Substitutions in a minibinder against a nuclear transport factor 2 family protein

The target is a nuclear transport factor 2 family protein from Streptosporangiaceae.

Target sequence: MGSVNLLNGRRFVMVSSTASVVDPERPTEFLYQEADGVVWGSYTGDTVIHGRFVGTRDGDQVTISYVHALKAGGQAGGQSDSRVETEADGRLRLVEEFRFKGDDTRHVSVCTEVVTA

Starting binder sequence: SDDDYTVLSLEAVKDENGDTYIFAPFKKKDGSLYLALSVDYNGDDEFYEIDGIYDKNGEPVSEETAELLEIIEEYVLEALEEEEQ

Predicted starting complex, target first:
């Protein structure tokens, strides 16, 4: 059953985004942790040295806030909402919706679970 | 008290400019969630200060307190000691 601590220990890679061009050789990677409805974790990416997030999961809805350090210096952060989708083979997808601060354009990013062989 | 904090994880990373970024997601006793960022510019071994605390919606906390800073600093120091072992 996919309800208790569903995201704990799962890794994802971003495969598409309306906000940026995804570099398939340097995709944004996420590691999720979860306990008692609280999610947190880390990410790295093309322009991101390291990022962290914290939030909650209720069913297939995930709400997080995040902050990351940029390779060019400085930091950035925000908030996003994701829907968890389960594929037929049991892998998860996260469909993330967010807006940049000061911009009402809605962006969508899709992340797929990485299964280690 | 109603302000007990639990640090969920801690990570310190250094950028190419020598600045160290310390991230601490944490939870208050009432279940509210926060993300704290502390930056040590140029790695000067100075006092930790909190550069920002954000709630689960990404909004800055309207008030920072010395109690919160002490709690986060204590967890940072404990985590560094454990990593060295």
């Amino acid at each position: 059953m996919g309800s208790v601590n569903l995201l704990n220990g799962r890794r994802f890679v971003m495969v598409s985004s309306t906000a940026s061009v995804v570099d398939p050789e340097r995709p944004t990677e996420f590691l999720y942790q979860e306990a008692d409805g609280v999610v947190w974790g880390s990410y790295t990416g093309d322009t991101v040295i390291h990022g962290r997030f914290v939030g909650t999961r209720d069913g297939d809805q995930v709400t997080i806030s995040y902050v990351h350090a940029l390779k060019a210096g400085g930091q950035a952060g925000g908030q996003s909402d994701s829907r968890v989708e389960t594929e037929a083979d049991g892998r998860l997808r996260l469909v993330e919706e967010f807006r940049f601060k000061g911009d009402d354009t809605r962006h969508v990013s899709v992340c797929t679970e990485v299964v280690t062989a | 008290s109603d302000d007990d904090y639990t640090v969920l994880s801690l990570e310190a990373v250094k950028d190419e400019n020598g600045d160290t970024y310390i991230f601490a997601p944490f939870k208050k006793k009432d279940g509210s969630l926060y993300l704290a960022l502390s930056v040590d510019y140029n790695g000067d071994d100075e006092f930790y200060e909190i550069d920002g605390i954000y709630d689960k919606n990404g909004e800055p906390v309207s008030e920072e307190t010395a109690e919160l800073l002490e709690i986060i600093e204590e967890y940072v120091l404990e985590a560094l000691e454990e990593e060295e072992q």

Every structure and binding outcome described here was computed rather than measured.

Round 1 made V13->H in the starting binder, the first template. V13 lay in the first strand, against target H50. The substitution was predicted to be damaging. No reliable binding arrangement emerged, so a larger, more polar side chain may have fitted poorly in these surroundings.

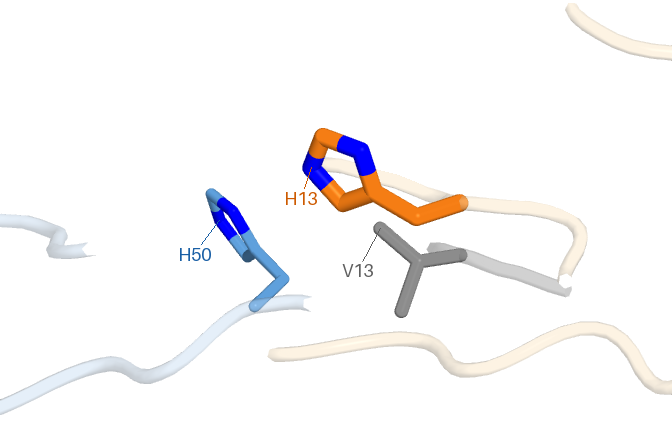
V13->H beside target H50, with the old side chain gray, the new one orange and target residues blue. Dashes in these pictures mark polar contacts in a single prediction; a bond that most other predictions lack is treated as absent in the text.

Round 2 combined S9->V, F23->K and G58->T. S9 hydrogen-bonded to target R52, F23 rested on target H50, R52, V67 and H68, and loop residue G58 grazed the target. Predicted binding was weaker, and the pose was uncertain. Replacing an aromatic ring with a positive charge near target R52 was a plausible cause, though untested alone.

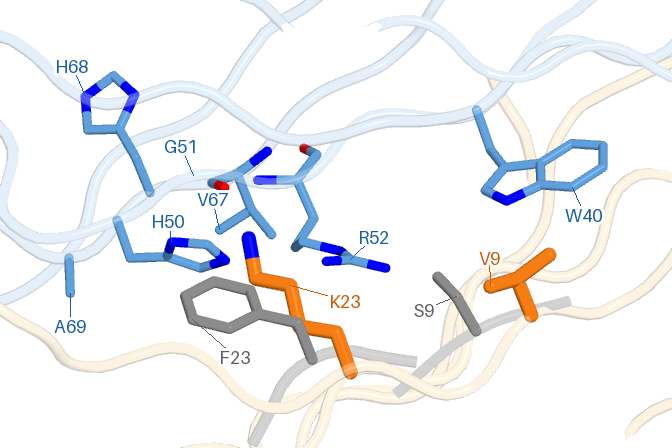
F23->K and S9->V overlaid on the template's pose, near target H50, R52 and V67.

Round 3 tried Y21->R, L33->E and Y34->E. Y21 contacted target A69 and G74, hydrogen-bonding to the latter's backbone. L33 covered target V38, V54 and G55, while Y34 brushed target V54. Together they were predicted to destabilize the complex. The binder had no clear placement, perhaps because charges now faced largely nonpolar surfaces.

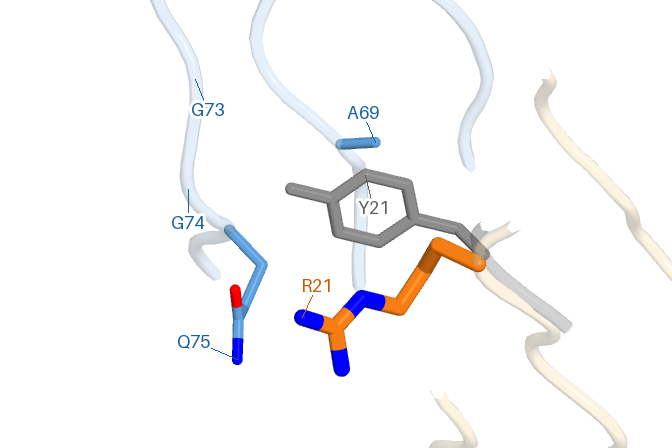
Y21->R overlaid on the template's pose, near target A69 and G74.

Round 4 changed only the third-strand leucine over target V38, V54 and G55, with L33->N. This was predicted to be damaging, and left no dependable pose. Asparagine is near leucine in size but polar, which suggested that this patch prefers a hydrocarbon partner.

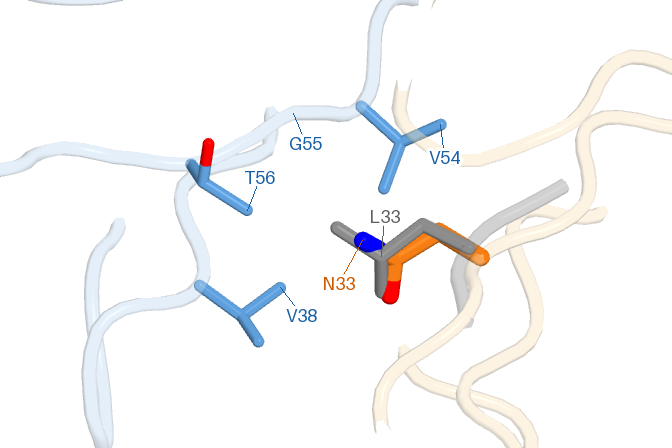
L33->N beside target V38, V54 and G55.

In round 5, the substitutions were L10->I, N17->A and P25->K. L10 and N17 only skimmed target R52 and G73, respectively, while P25 sat on target V54. The variant's predicted binding was weaker. Its position was unresolved, possibly because lysine brought a charge onto the same nonpolar patch.

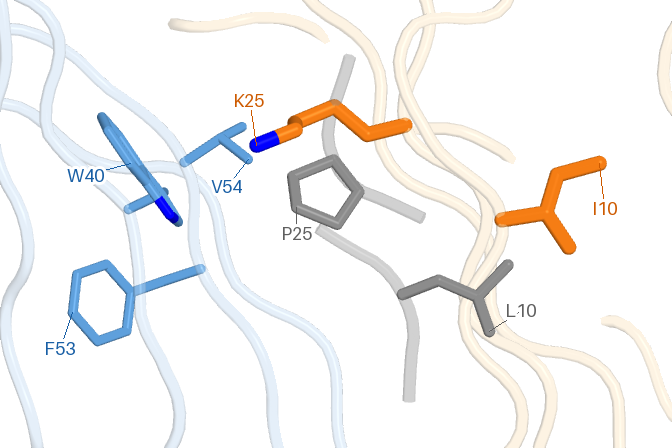
P25->K and L10->I near target W40, F53 and V54.

Round 6 paired E11->D with Y21->P. E11 leaned on target H50, and Y21 on target A69 and G74. The pair was predicted to destabilize the complex, and no convincing pose remained. Proline lacks a backbone NH and may have disturbed the binder's second strand.

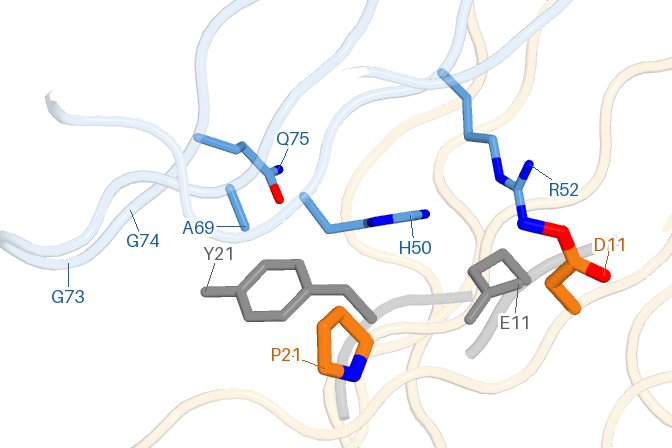
Y21->P and E11->D near target H50, R52, A69 and G74.

Round 7 brought together E11->D, V13->H and P25->I. E11 and V13 both touched target H50, and P25 touched target V54. The combination was predicted to be advantageous and became the template. In a shifted pose, D11 formed a salt bridge with target R52 and a hydrogen bond with target H50. H13 lay against target I49 and H50, and I25 reached target W40, R52 and V54. Binder S9 and D55 lost their hydrogen bonds to the target.

Isoleucine suits a strand and offers more nonpolar surface than proline, while aspartate complements arginine, so both may have helped. V13->H had been damaging alone, a reminder that a substitution's predicted effect depends on its surroundings.

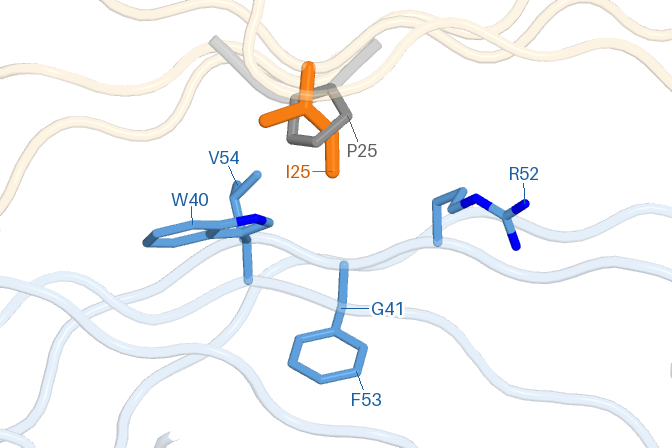
P25->I near target W40, R52 and V54.

Round 8 tested D55->H in the fourth strand, where the aspartate now only grazed target T56. Predicted binding was stronger, and the substitution was carried forward. H55 made no persistent target contact in this model, so the contacts did not explain the gain.

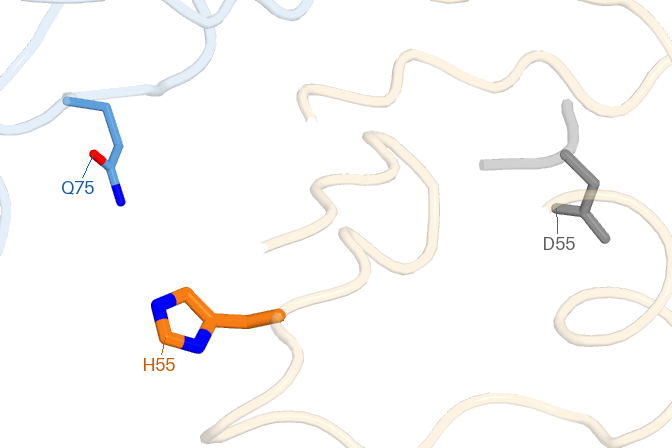
D55->H near target Q75, with the old binder overlaid on the new pose.

Round 9 introduced D51->E in the fourth strand and Y75->L in the binder's helix. Neither old residue touched the target consistently. The pair was predicted to stabilize the complex, and both joined the template. The pose shifted, and the longer E51 just reached target Q75, while L75 stayed out of contact. So light a touch left the cause unclear.

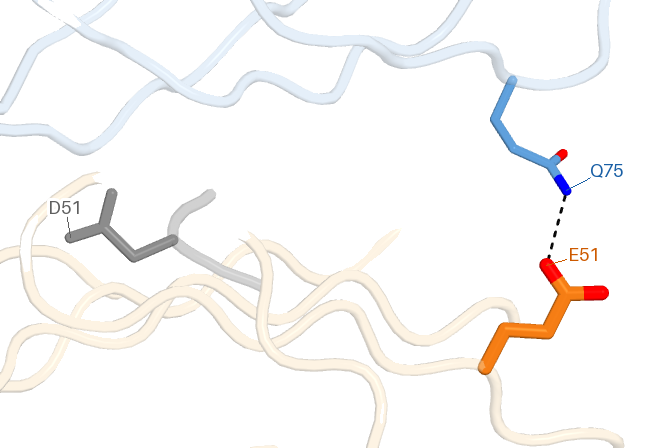
D51->E near target Q75, with the old binder overlaid on the new pose.

Round 10 made H13->S and D15->R. H13 lay on target I49 and H50 and hydrogen-bonded to the latter, while D15 brushed target G73. The pair was predicted to be tolerated, with no clear gain, so the template stayed. S13 kept only the packing against target H50, but R15 met target I49 and hydrogen-bonded to the backbone of target L70 and K71. The gains and losses may have cancelled.

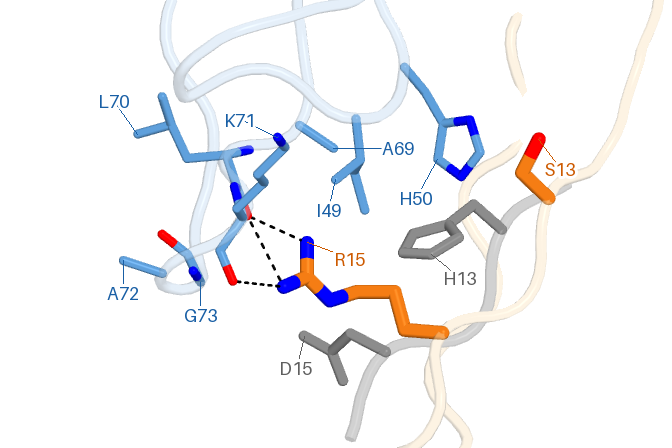
D15->R and H13->S near target I49, H50, L70 and K71.

Round 11 combined D15->K, Y21->L and K56->G. D15 skimmed target G73, Y21 still contacted target A69 and G74, and loop residue K56 had no lasting contact. This set was predicted to be advantageous and became the template. K15 made no regular contact, and L21 and G56 touched the target only lightly. As the pose shifted, binder H13 moved its hydrogen bond from target H50 to R52, and binder Y54 settled on target V67 and G77. Smaller side chains may have allowed this reseating, and the Y21 hydrogen bond was evidently dispensable here.

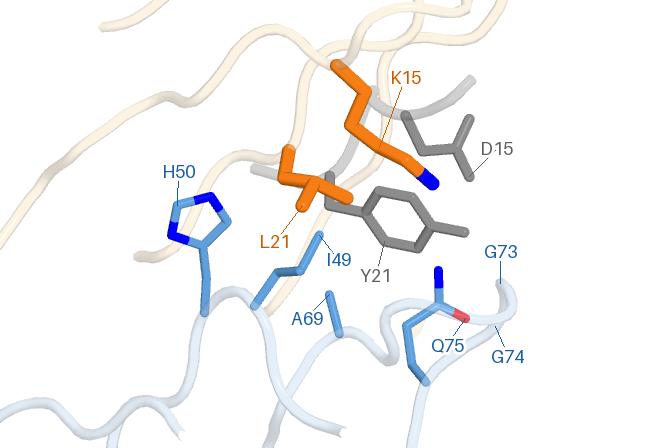
Y21->L and D15->K near target I49, H50, A69 and G73.

Round 12 tried I25->L, L33->K and P60->I. I25 covered target W40 and V54, L33 covered target V38, V54 and G55, and P60 had no regular contact. Predicted binding was much weaker. L25 touched target W40 and R52, and K33 only target V38, so both had left target V54. Binder H13 also lost its hydrogen bond, and binder L35 and Y54 lost some packing. Uncovering the nonpolar patch probably contributed, consistent with round 4.

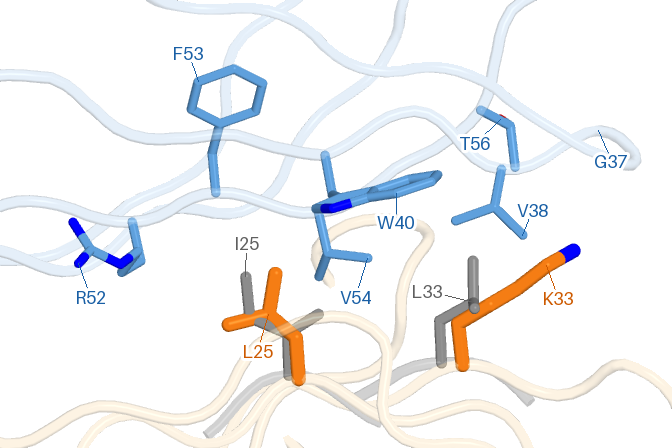
I25->L and L33->K near target V38, W40, R52 and V54.

In round 13 came L8->A, D11->Q and F23->L. L8 rested on target W40, D11 paired with target R52, and F23 lay across target H50, R52 and V67. These were predicted to destabilize the complex severely. No trustworthy pose emerged, and reduced nonpolar bulk, the lost negative charge or both could have been responsible.

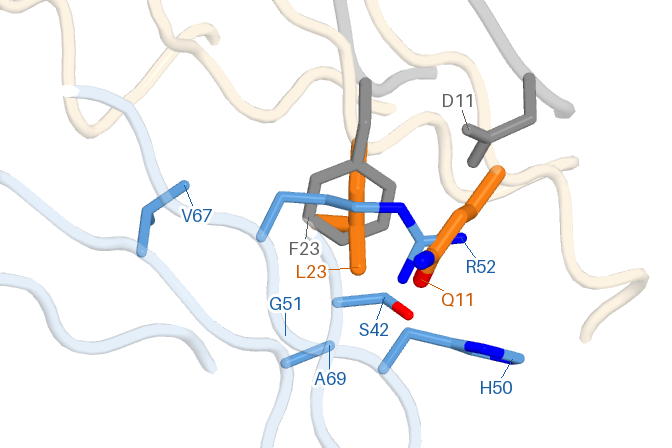
F23->L and D11->Q overlaid on the template's pose, near target H50, R52 and V67.

Round 14 made L8->D, V39->I and G58->S. L8 packed against target W40, whereas V39 grazed target Q75 and G58 grazed target S65 and Q79. The set was predicted to be highly damaging, leaving the binder's placement uncertain. Aspartate is a poor substitute for leucine against a tryptophan ring, making it the likeliest cause.

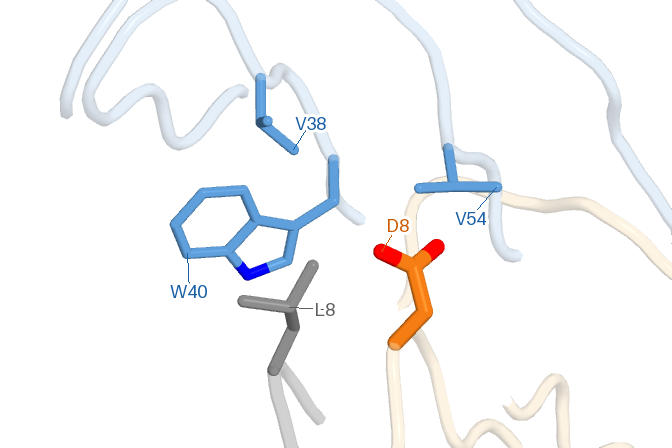
L8->D overlaid on the template's pose, near target V38, W40 and V54.

Round 15 paired I53->F in the fourth strand with L80->I in the helix, neither in sustained contact with the target. Predicted binding was essentially unchanged, and the template was retained. The new residues also stayed off the interface, which may explain the tolerance. Backbone hydrogen bonds appeared from binder E51 to target Q75 and binder G58 to target S65, without evident benefit.

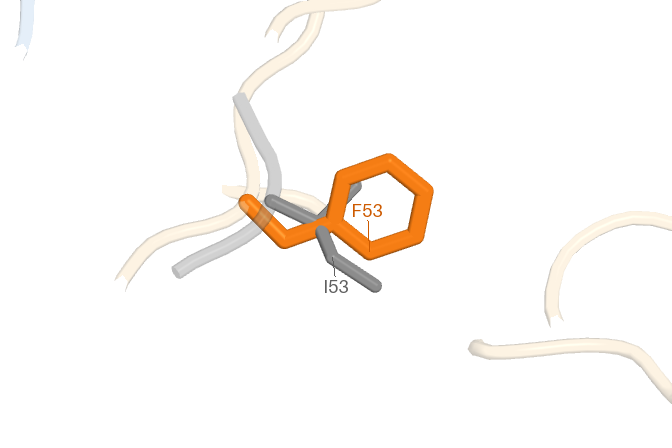
I53->F, with no target residue near enough to be drawn.

Round 16 tested H13->K, L35->W and N57->Y. H13 touched target H50 and hydrogen-bonded to target R52, L35 nestled among target R52, F53, Y66 and V67, and N57 brushed target T63. Predicted binding was far weaker, with no well-defined pose. Tryptophan may have been too bulky for its site, and lysine may have been repelled by target R52.

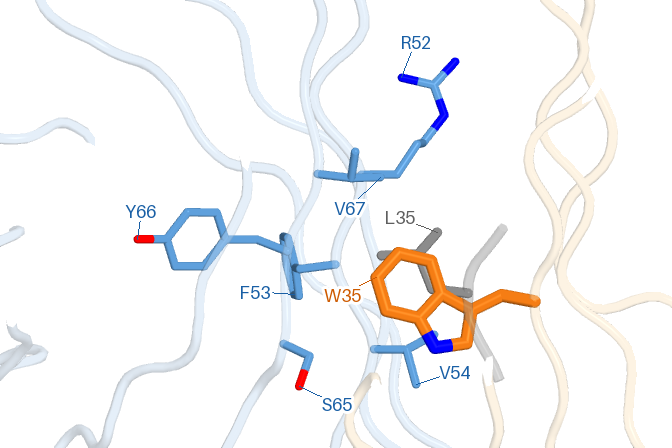
L35->W near target R52, F53, Y66 and V67.

Round 17 altered the third strand with Y34->I, L35->S and L37->R. Y34 skimmed target V54, L35 filled the site beside target F53 and V67, and L37 lay on target V67 and Q75. The trio was predicted to destabilize the complex greatly. The binder could not be placed reliably, probably because polar residues replaced the leucines around target V67.

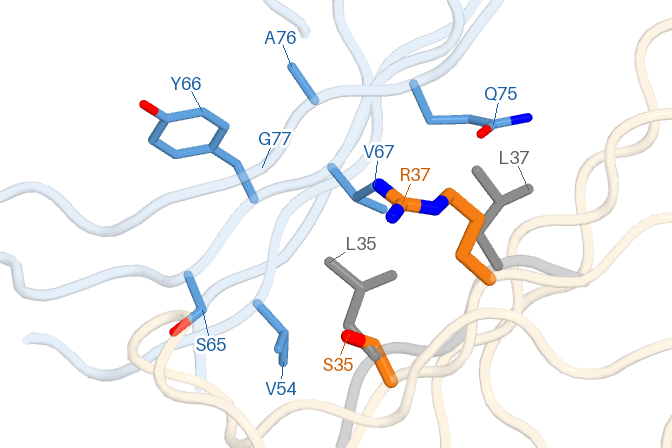
L35->S and L37->R overlaid on the template's pose, near target Y66, V67 and Q75.

Round 18 made the single substitution I25->K, in the second strand over target W40 and V54. It was predicted to be highly damaging, and no credible pose remained. As suspected in round 5, a positive charge seemed ill-suited to this nonpolar surface beside target R52.

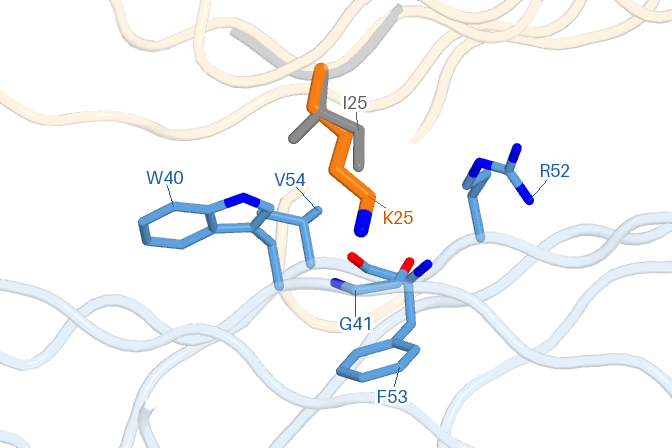
I25->K overlaid on the template's pose, near target W40, R52 and V54.

The best design was the template from round 11, carrying E11->D, V13->H, D15->K, Y21->L, P25->I, D51->E, D55->H, K56->G and Y75->L. Its predicted binding was far stronger than the starting binder's, and its interface was modelled with confidence.

Final binder sequence: SDDDYTVLSLDAHKKENGDTLIFAIFKKKDGSLYLALSVDYNGDDEFYEIEGIYHGNGEPVSEETAELLEIIEELVLEALEEEEQ

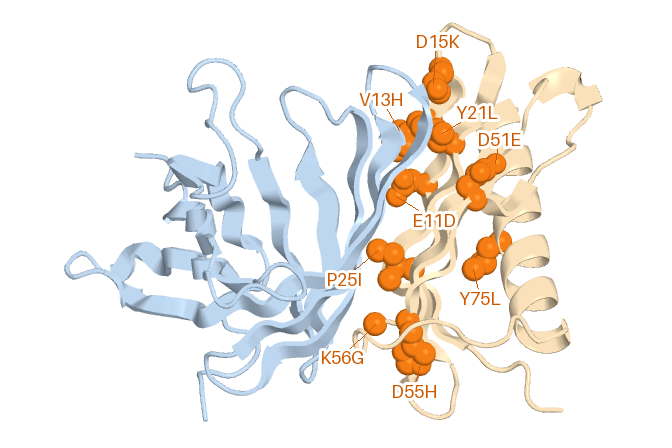
The final complex, with the target pale blue, the binder pale orange and side chains differing from the start as orange spheres.

Overall, the predictions favored nonpolar binder side chains lying across the target's strands: L8, I25 and L33 over target V38, W40 and V54, and F23, L35 and L37 around target V67. The evidence was most direct at positions 25 and 33, where single polar or charged substitutions were damaging. Near target H50 and R52, the predictions favored an acidic residue at binder position 11, accompanied by H13, whose value depended on context. In the final model, the fourth strand added packing from binder Y54 on target V67 and G77 and from binder E51 on target Q75, plus a backbone hydrogen bond from binder H55 to target S65.

The predictions argued chiefly against polar or charged residues over the nonpolar patches. More tentatively, since these came in combinations, they disfavored shrinking L8 or F23, enlarging L35, adding lysine at positions 13 or 23 beside target R52, and placing proline at position 21.